# An antibody Fv against the Salmonella protein Regulator

A leucine at the very end of the chain marked one edge of the binding site on the target, Regulator from Salmonella. The site ran from there across a short loop to a largely hydrophobic helical surface.

Target sequence: MGESIITNIISIIRERQSADNAPVKIRDIADAAGLSIYQVRSYLEQLRAVGVLEKVNAGKGAPGLWRLL

Starting Fv: VH: QVQLQQSGPRLVRPSQTLSLTCAISGDSITSSNVLWSWIRQSPSRGLEWLGRTYTGGSRSNYYAVSVKSRITVNPDTSRNQFTLQLNSVTPEDTALYYCARMPSPATPDYYIDYWGQGTLVTVSS VL: QSALTQPASVSGSPGQSITISCTGTSSDPGDFLFVSWYQQHPDKAPKVLLYDASKRPSGVSSRFSGSKSGNTASLTISGLQAEDQADYHCSSLTLATGFVFGGGTKLTVL

Computed backbone of the complex, before any changes:
């Protein structure tokens, strides 16, 4: 079975969310996926739009934290 | 063993609100690894996922675009059940309605492992 | 119609293998995620056969197998039996429309 960028991003979030018991920073996702923050944000927003992710703690202009539901 | 038991009226008049209840046994509505959903089935549209609620952490609801403006799925943690409300119904909402359990032990895999028994709801004047 | 395309009907003889296809309508990689398959006998609720394209839940016969390549997933039923006569539905998460089902396939066992 072929892997997609989306499946890889989900796997990265799952691993880190499980390990840290906390939402995951977009920078950590981007670094692990080998993608720019702009590319990752686009995918994360698409996943949020279909109810797979939620955005958490989007304080004072800092990039939000993300978690799988 | 998980069991989903549905209840609610089978006849609803146009423009009114369709309400159905799904009682959960063998699991908790607050389970951190489950999404609780509603699905319907009709001859013209087949199976159609409507929406889900999640109460295992921060409450989160998500609804299908086709019904988003009219639907609410409400958990009732004290009774271990969840409800479907669909407002402003028309005859096109006539369908067999199912409640459903969607497990997500590590990530949502977006499949249904337990279905309710089904409730045929007719929308007719 | 539906976002996932299935043949309306397929048929086979006892003992044979048959395959039912499920195809997403878009070539985008994110439009065909988490494919699952359900069996539905008349007047019964659907029952899951496979999830994530090829994984079998506990209690599902190994006669049911699945694969996915590109924008198409397949359900294969080997050693076809009379009791396999049913409707078969695929489902997927799409980034365009969310969680969707195919139109269903009626399997007839001759």
């Amino acid at each position: 079975m072929g892997e997609s960028i989306i499946t890889n991003i989900i796997s990265i979030i799952r691993e880190r969310q499980s390990a840290d018991n906390a939402p995951v920073k977009i920078r950590d996702i981007a670094d692990a996926a080998g993608l720019s923050i702009y590319q990752v944000r686009s995918y994360l927003e698409q996943l949020r739009a279909v109810g797979v992710l939620e955005k958490v703690n989007a304080g004072k202009g800092a990039p939000g934290l993300w978690r799988l539901l | 063993q998980v069991q989903l038991q549905q209840s609610g009226p089978r006849l609803v008049r146009p423009s009114q609100t369709l309400s159905l209840t799904c009682a959960i046994s063998g699991d908790s509505i607050t389970s951190s690894n489950v999404l609780w959903s509603w699905i319907r089935q009709s001859p013209s549209r087949g199976l159609e996922w409507l929406g889900r609620t999640y109460t295992g952490g921060s409450r989160s609801n998500y609804y299908a675009v086709s019904v988003k403006s009219r639907i609410t799925v409400n958990p009732d943690t004290s009774r271990n059940q969840f409800t479907l409300q669909l407002n402003s119904v028309t005859p096109e909402d006539t369908a067999l309605y199912y409640c459903a359990r969607m497990p997500s032990p590590a990530t949502p895999d977006y499949y249904i492992d337990y279905w309710g028994q089904g409730t045929l709801v007719t929308v007719s004047s | 119609q539906s976002a996932l395309t299935q043949p309306a009907s397929v048929s086979g003889s006892p003992g044979q293998s048959i395959t039912i296809s499920c195809t997403g309508t878009s070539s985008d990689p994110g439009d065909f995620l988490f494919v699952s398959w359900y069996q539905q006998h008349p007047d019964k609720a659907p029952k899951v056969l496979l999830y994530d394209a090829s994984k079998r839940p506990s209690g599902v016969s190994s006669r049911f197998s699945g694969s996915k390549s590109g924008n198409t997933a397949s359900l294969t039923i080997s050693g076809l039996q009379a009791e396999d006569q049913a409707d078969y539905h695929c489902s997927s998460l799409t980034l365009a429309t969310g969680f969707v089902f195919g139109g269903g396939t009626k399997l007839t066992v001759l």

All structures and outcomes here were computed predictions, and none was measured in a laboratory. Binder residues are marked HC (heavy chain) or LC (light chain) and numbered sequentially along each chain.

At the start, HC Y54 and HC P108 lay against the terminal target L69, while HC R52, HC Y62, HC Y110 and LC L93 surrounded target V50, G51 and V52. LC F34 met target I10, and LC L95 met target I6 and L47. Each step applied swaps to the template, meaning the best design up to that point.

## The central loop and its flanks

Step 1 combined HC R52→Q with LC P29→Q. The arginine had hydrogen-bonded to the backbone of target G51, and the proline had no stable contact. Predicted affinity was retained, and the template stayed as it was. HC Q52 only grazed target V50 and G51, and LC Q29 remained unengaged, suggesting that the hydrogen bond itself was dispensable.

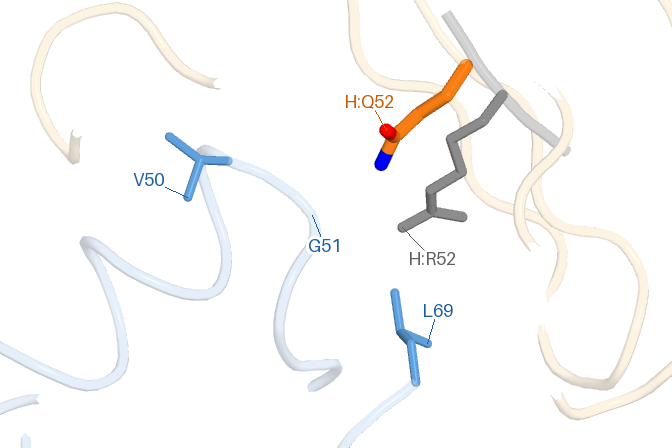
HC R52→Q, with the old side chain in gray, the new one in orange, and target V50, G51 and L69 in blue. Each close-up shows one of several predicted models, with close polar atoms joined by dashes; some don't hold up in repeat predictions, and the text doesn't count them.

Step 2 made HC L35→F, at a CDR-H1 position with no lasting hold on the target. The swap was judged a gain for predicted binding and entered the template. The ring rested on target L69, probably spanning a gap that leucine could not. CDR-H3 contacts also shifted: HC P105 reached target R14 and V52, and HC A106 reached target L68, while HC T107 lost its packing on target R14 and HC Y110 its bond to target G51.

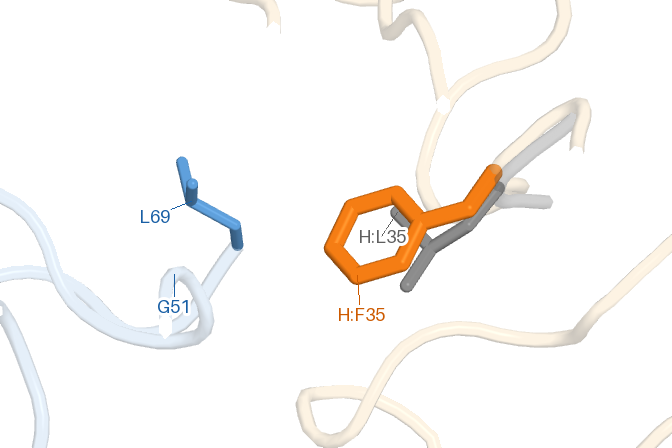
HC L35→F beside target G51 and L69.

Step 3 introduced LC L33→W, where the leucine had rested on target I6. This yielded a looser predicted binder and was dropped. The variant could not be placed reliably, so crowding by the bulky indole remained only a possible cause.

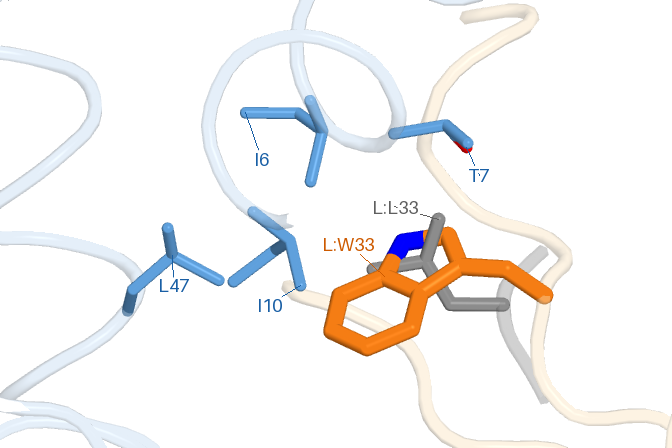
LC L33→W with target I6, T7, I10 and L47.

Step 4 paired HC A106→I with LC G98→L. The alanine had contacted target L68 and shared a backbone hydrogen bond with target L69, while the glycine had brushed target V50. Computed affinity worsened sharply. No dependable pose emerged, and either larger side chain may have lacked room.

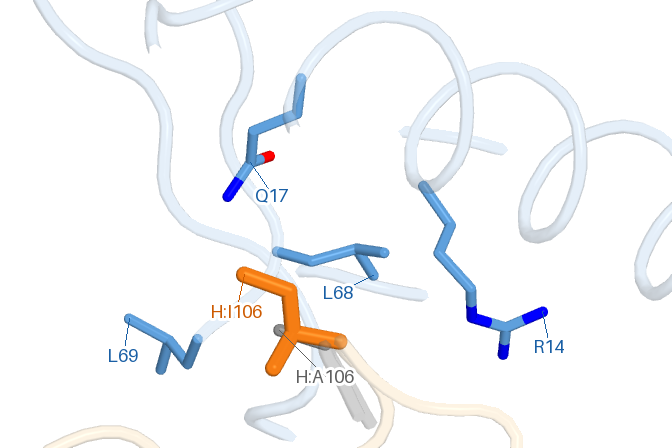
HC A106→I with target R14, Q17, L68 and L69.

Step 5 tested HC R52→G alone, at the residue bonded to target G51. Predicted affinity fell far below the template's, and the binding geometry became uncertain. Since glutamine had been tolerated without that bond, the likelier cause was lost side-chain volume or added backbone flexibility.

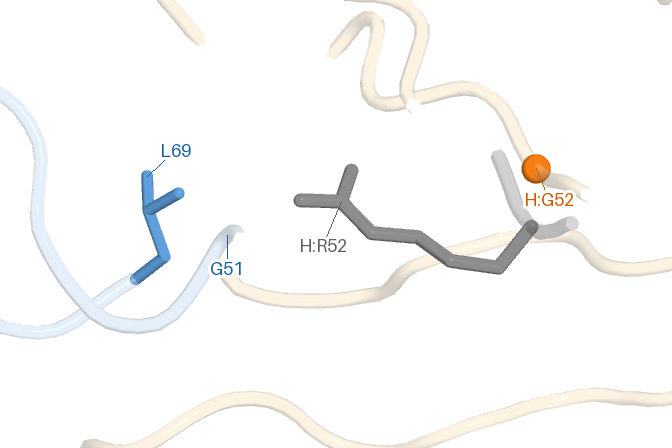
HC R52→G near target G51 and L69.

Step 6 combined HC Y110→M and LC L93→G. Both old residues had lain against target V52, and the leucine also against target V50. The pair amounted to a large loss for modelled binding. No reliable pose was found; reduced hydrophobic cover over the valines was a plausible cause, though neither swap was isolated.

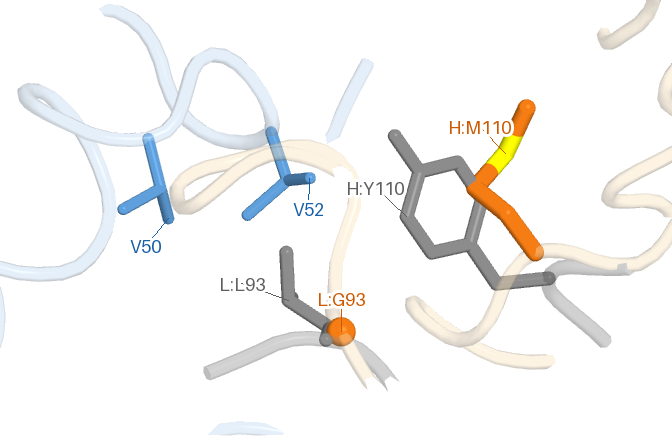
LC L93→G and HC Y110→M at target V50 and V52, with the variant laid onto the earlier design's pose.

## The N-terminal helix and the C-terminal edge

Step 7 made LC G30→D, where glycine had skimmed target I6. The resulting binder was predicted to be equivalent to the template and was not adopted. LC D30 hydrogen-bonded to target S4 and the backbone of target I5 and I6, as suits aspartate near the start of a helix. Desolvation, or the lost contact between LC L95 and target L47, may have offset this.

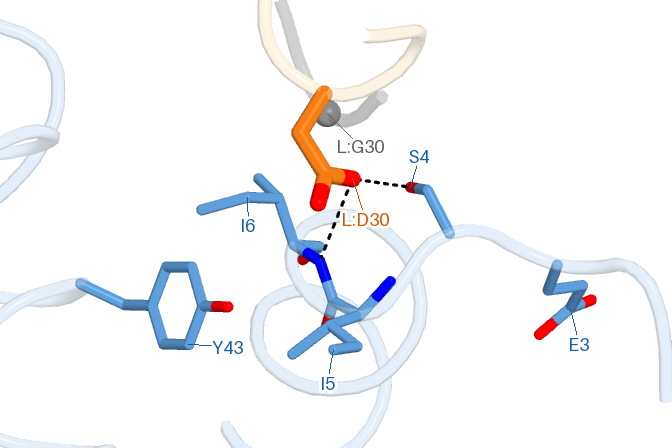
LC G30→D with target E3, S4, I5, I6 and Y43.

Step 8 brought HC S32→T and HC Y111→A, both at positions without persistent target contact. Computed affinity improved, and both were carried forward. HC T32 only grazed target N21, and HC A111 made no stable contact. HC N33 gained a hydrogen bond to the backbone of target L69 as HC A106 lost its own, and HC P108 and HC Y110 lost packing. The benefit was probably indirect and could not be assigned to either swap.

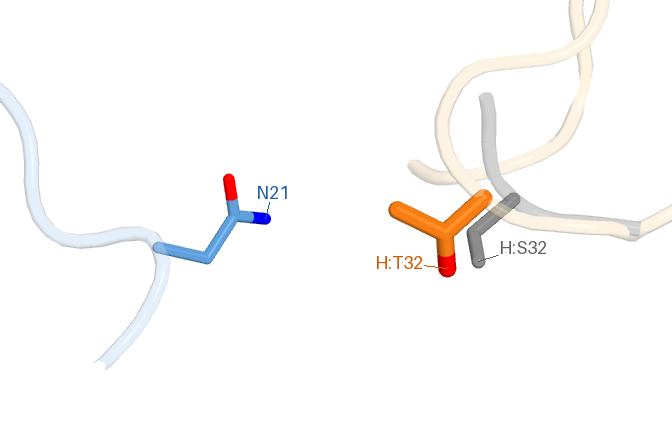
HC S32→T beside target N21.

Step 9 combined LC G30→R with LC L33→G. The glycine had lightly touched target S4 and I6, and the leucine had packed against target I6. Predicted affinity held level, leaving the template unchanged. LC R30 lay along target I5 and Y43 and hydrogen-bonded to the latter, while LC G33 kept only glancing contacts. Gains here and elsewhere along the helix may have balanced the missing leucine.

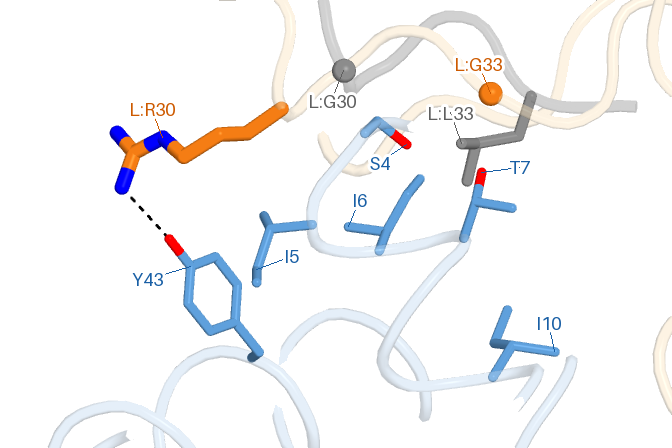
LC G30→R and LC L33→G with target S4, I5, I6, T7, I10 and Y43.

Step 10 paired HC P105→N with LC G98→T. The proline had contacted target V52 and bonded through its backbone to target R14; the glycine had brushed target V50. The result was a loss for predicted binding. HC N105 instead engaged target L68 and L69, where HC A106 lost its packing and HC N33 its bond. LC T98 met target V50 and HC D109 formed a salt bridge with target R14, apparently without compensating for the rearrangement.

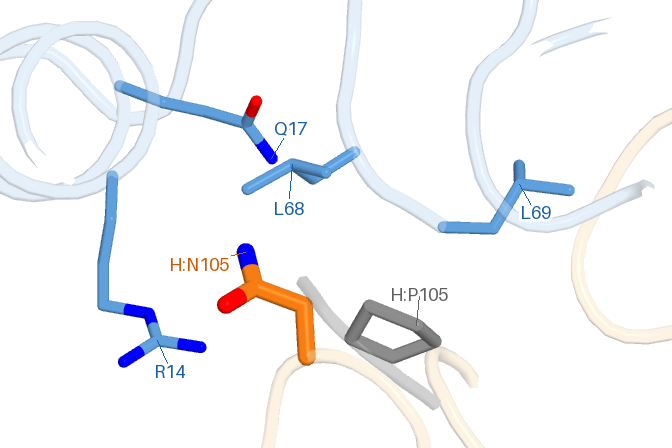
HC P105→N with target R14, Q17, L68 and L69, the old binder laid onto the new pose.

Step 11 made HC N33→S and HC Y54→R. Both old residues had rested on target L69, with the asparagine also bonded to its backbone. Together the swaps yielded a much looser predicted binder. HC S33 lost contact, HC R54 scarcely reached target L69, and HC A106 left target L68. The enclosure around the terminal leucine had probably opened.

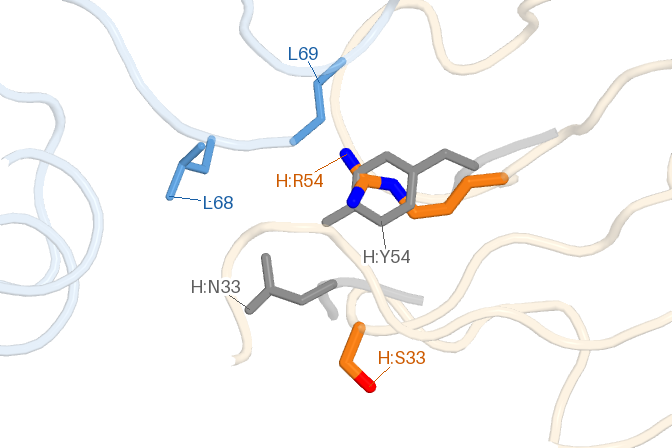
HC N33→S and HC Y54→R with target L68 and L69.

## The R14 side and the surrounding surface

Step 12 introduced LC F34→Y, where the ring had sat against target I10. Computed affinity was maintained, and the swap was not kept. Tyrosine preserved that contact, added target T7 and hydrogen-bonded to target R14. Such a bond may bring little when both partners could otherwise bond to water.

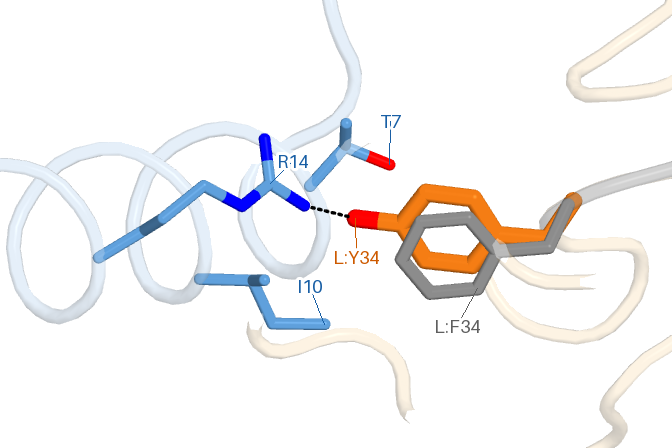
LC F34→Y with target T7, I10 and R14.

Step 13 combined HC R52→L, at the partner of target G51, with LC T94→V, at a residue that had grazed target V50. Predicted affinity was greatly diminished. Neither new residue held a contact, and the bond to target L69 passed from HC N33 to HC A106. Alongside the glutamine and glycine variants, this suggested that HC position 52 needed a long polar side chain, although the LC swap may have contributed.

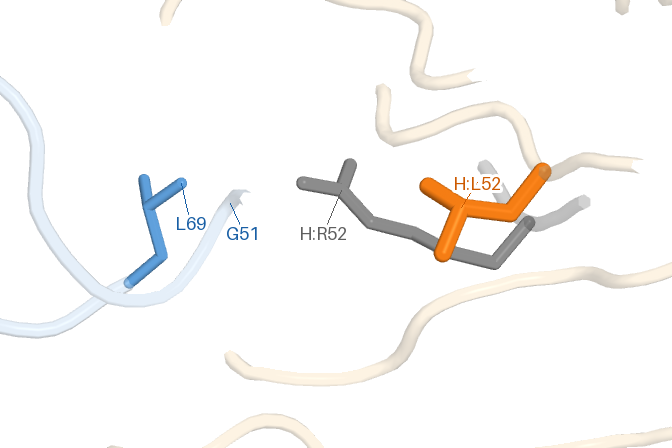
HC R52→L near target G51 and L69.

Step 14 joined LC G30→D to LC L93→W. The glycine had skimmed target S4 and I6, and the leucine had packed against target V52. This proved a large loss for modelled binding. LC D30 again bonded to target S4, and LC W93 still contacted target V52, so the contacts did not explain the result. Because aspartate had been neutral on an earlier template, the bulky tryptophan was the likelier cause.

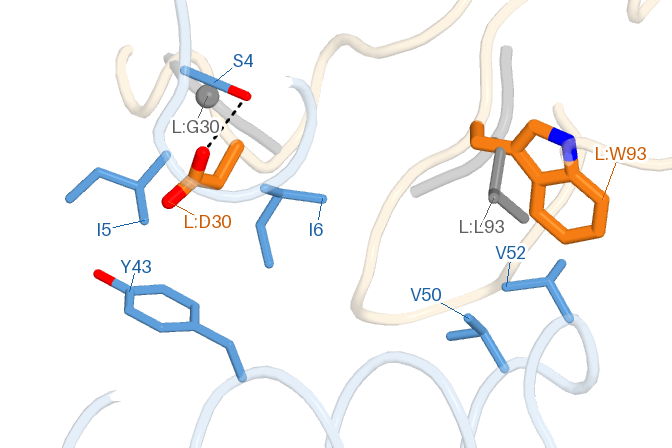
LC L93→W and LC G30→D with target S4, I5, I6, Y43, V50 and V52.

Step 15 made HC T107→D and HC P108→W, at CDR-H3 residues in marginal contact with target R14. The pair gave a binder expected to be far looser. Neither new side chain engaged the target. HC N33 lost its bond to target L69 and LC L95 left target L47, although HC A106 bonded to target L69 and HC D109 paired with target R14. A change in loop shape was one possible explanation.

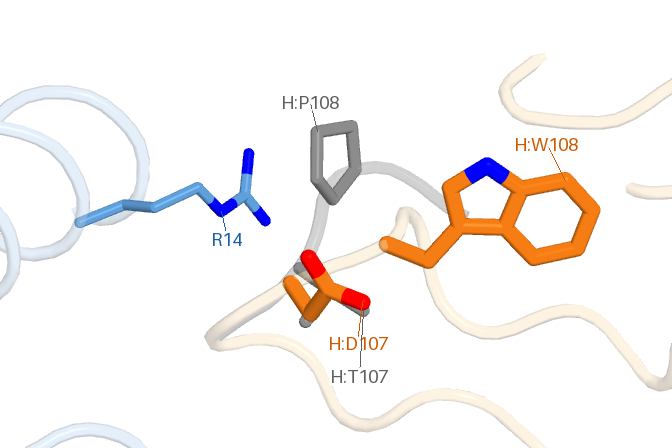
HC T107→D and HC P108→W beside target R14.

Step 16 paired HC T107→I with LC G98→Y, whose old residues had brushed target R14 and V50, respectively. Computed affinity worsened markedly. HC I107 stayed marginal, while LC Y98 covered target V50 and V52. LC L93 lost target V52 and HC Y62 lost target G51, so the tyrosine may have displaced better-fitting neighbors.

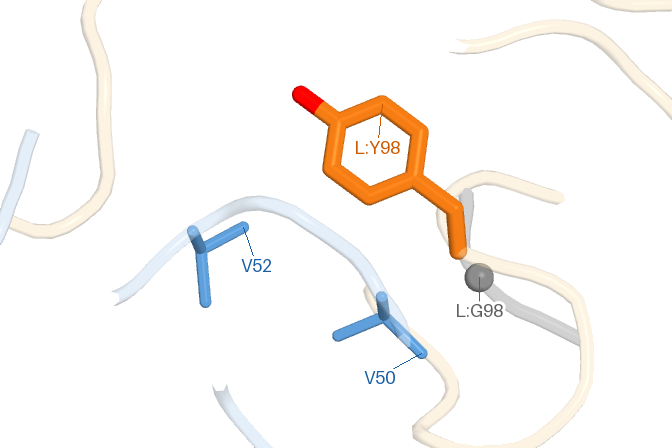
LC G98→Y with target V50 and V52.

Step 17 combined LC F34→L with LC P57→A. The phenylalanine had lain against target I10, and the proline, in CDR-L2, had no stable contact. Predicted affinity improved over the template, and both swaps were adopted. LC L34 only grazed target I10 and LC A57 remained unengaged, so the contacts neither explained the gain nor showed which swap produced it.

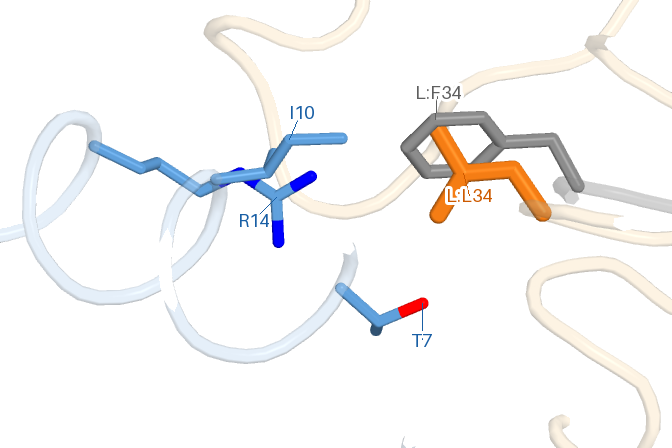
LC F34→L with target T7, I10 and R14.

Step 18 made HC N33→G and HC S58→P. The asparagine had both packed against and hydrogen-bonded to target L69, and the serine had bonded to target E54. The pair was a large loss for predicted binding. HC G33 scarcely reached target L69, HC P58 had no lasting contact, and HC F35 lost target V52. Removing the polar side chains probably mattered, as may the altered backbone preferences.

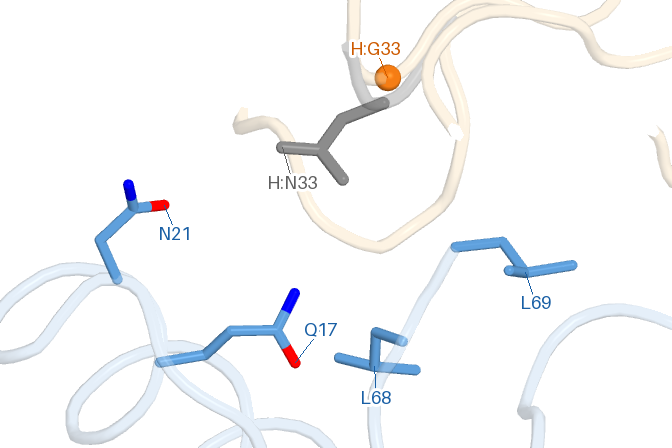
HC N33→G with target Q17, N21, L68 and L69.

## The whole interface

The best design was the template from step 17, carrying HC S32→T, HC L35→F, HC Y111→A, LC F34→L and LC P57→A. It was predicted to bind far better than the start, with moderate confidence in the modelled interface.

Final Fv: VH: QVQLQQSGPRLVRPSQTLSLTCAISGDSITSTNVFWSWIRQSPSRGLEWLGRTYTGGSRSNYYAVSVKSRITVNPDTSRNQFTLQLNSVTPEDTALYYCARMPSPATPDYAIDYWGQGTLVTVSS VL: QSALTQPASVSGSPGQSITISCTGTSSDPGDFLLVSWYQQHPDKAPKVLLYDASKRASGVSSRFSGSKSGNTASLTISGLQAEDQADYHCSSLTLATGFVFGGGTKLTVL

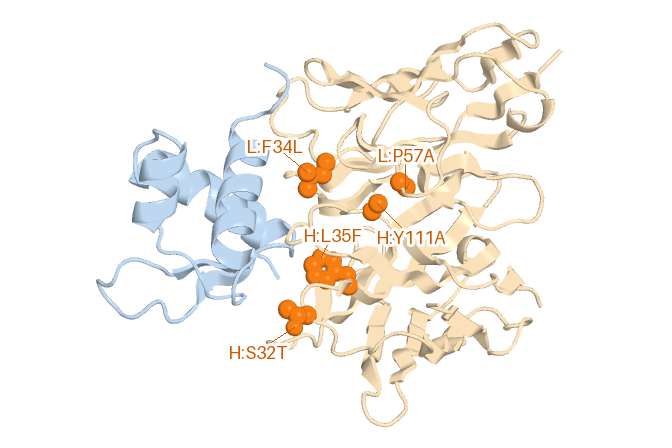
The final complex, with the target in pale blue, the binder in pale orange, and side chains that differ from the start as orange spheres.

The predictions favored a binder that enclosed target L69 with aromatic rings at HC F35 and HC Y54 and bonded to its backbone through polar HC N33 and HC S104. Of these, HC F35 alone was shown to help in isolation. Nearby, HC S58 bonded to target E54, and compact HC P105 and HC A106 engaged target R14, V52 and L68.

Over the central loop, they favored a long polar residue at HC position 52 and a medium-sized aliphatic one at LC position 93, with HC Y62 covering target V50 and G51. LC L33 and LC L95 supplied hydrophobic cover for target I6.

They disfavored tryptophan at LC position 33 or 93, glycine or leucine at HC position 52, shortening HC N33 or LC L93, enlarging LC G98, and replacing the CDR-H3 prolines, although most of that evidence came from paired swaps. Extra hydrogen bonds at the rim, from LC position 30 or 34, brought no clear predicted benefit.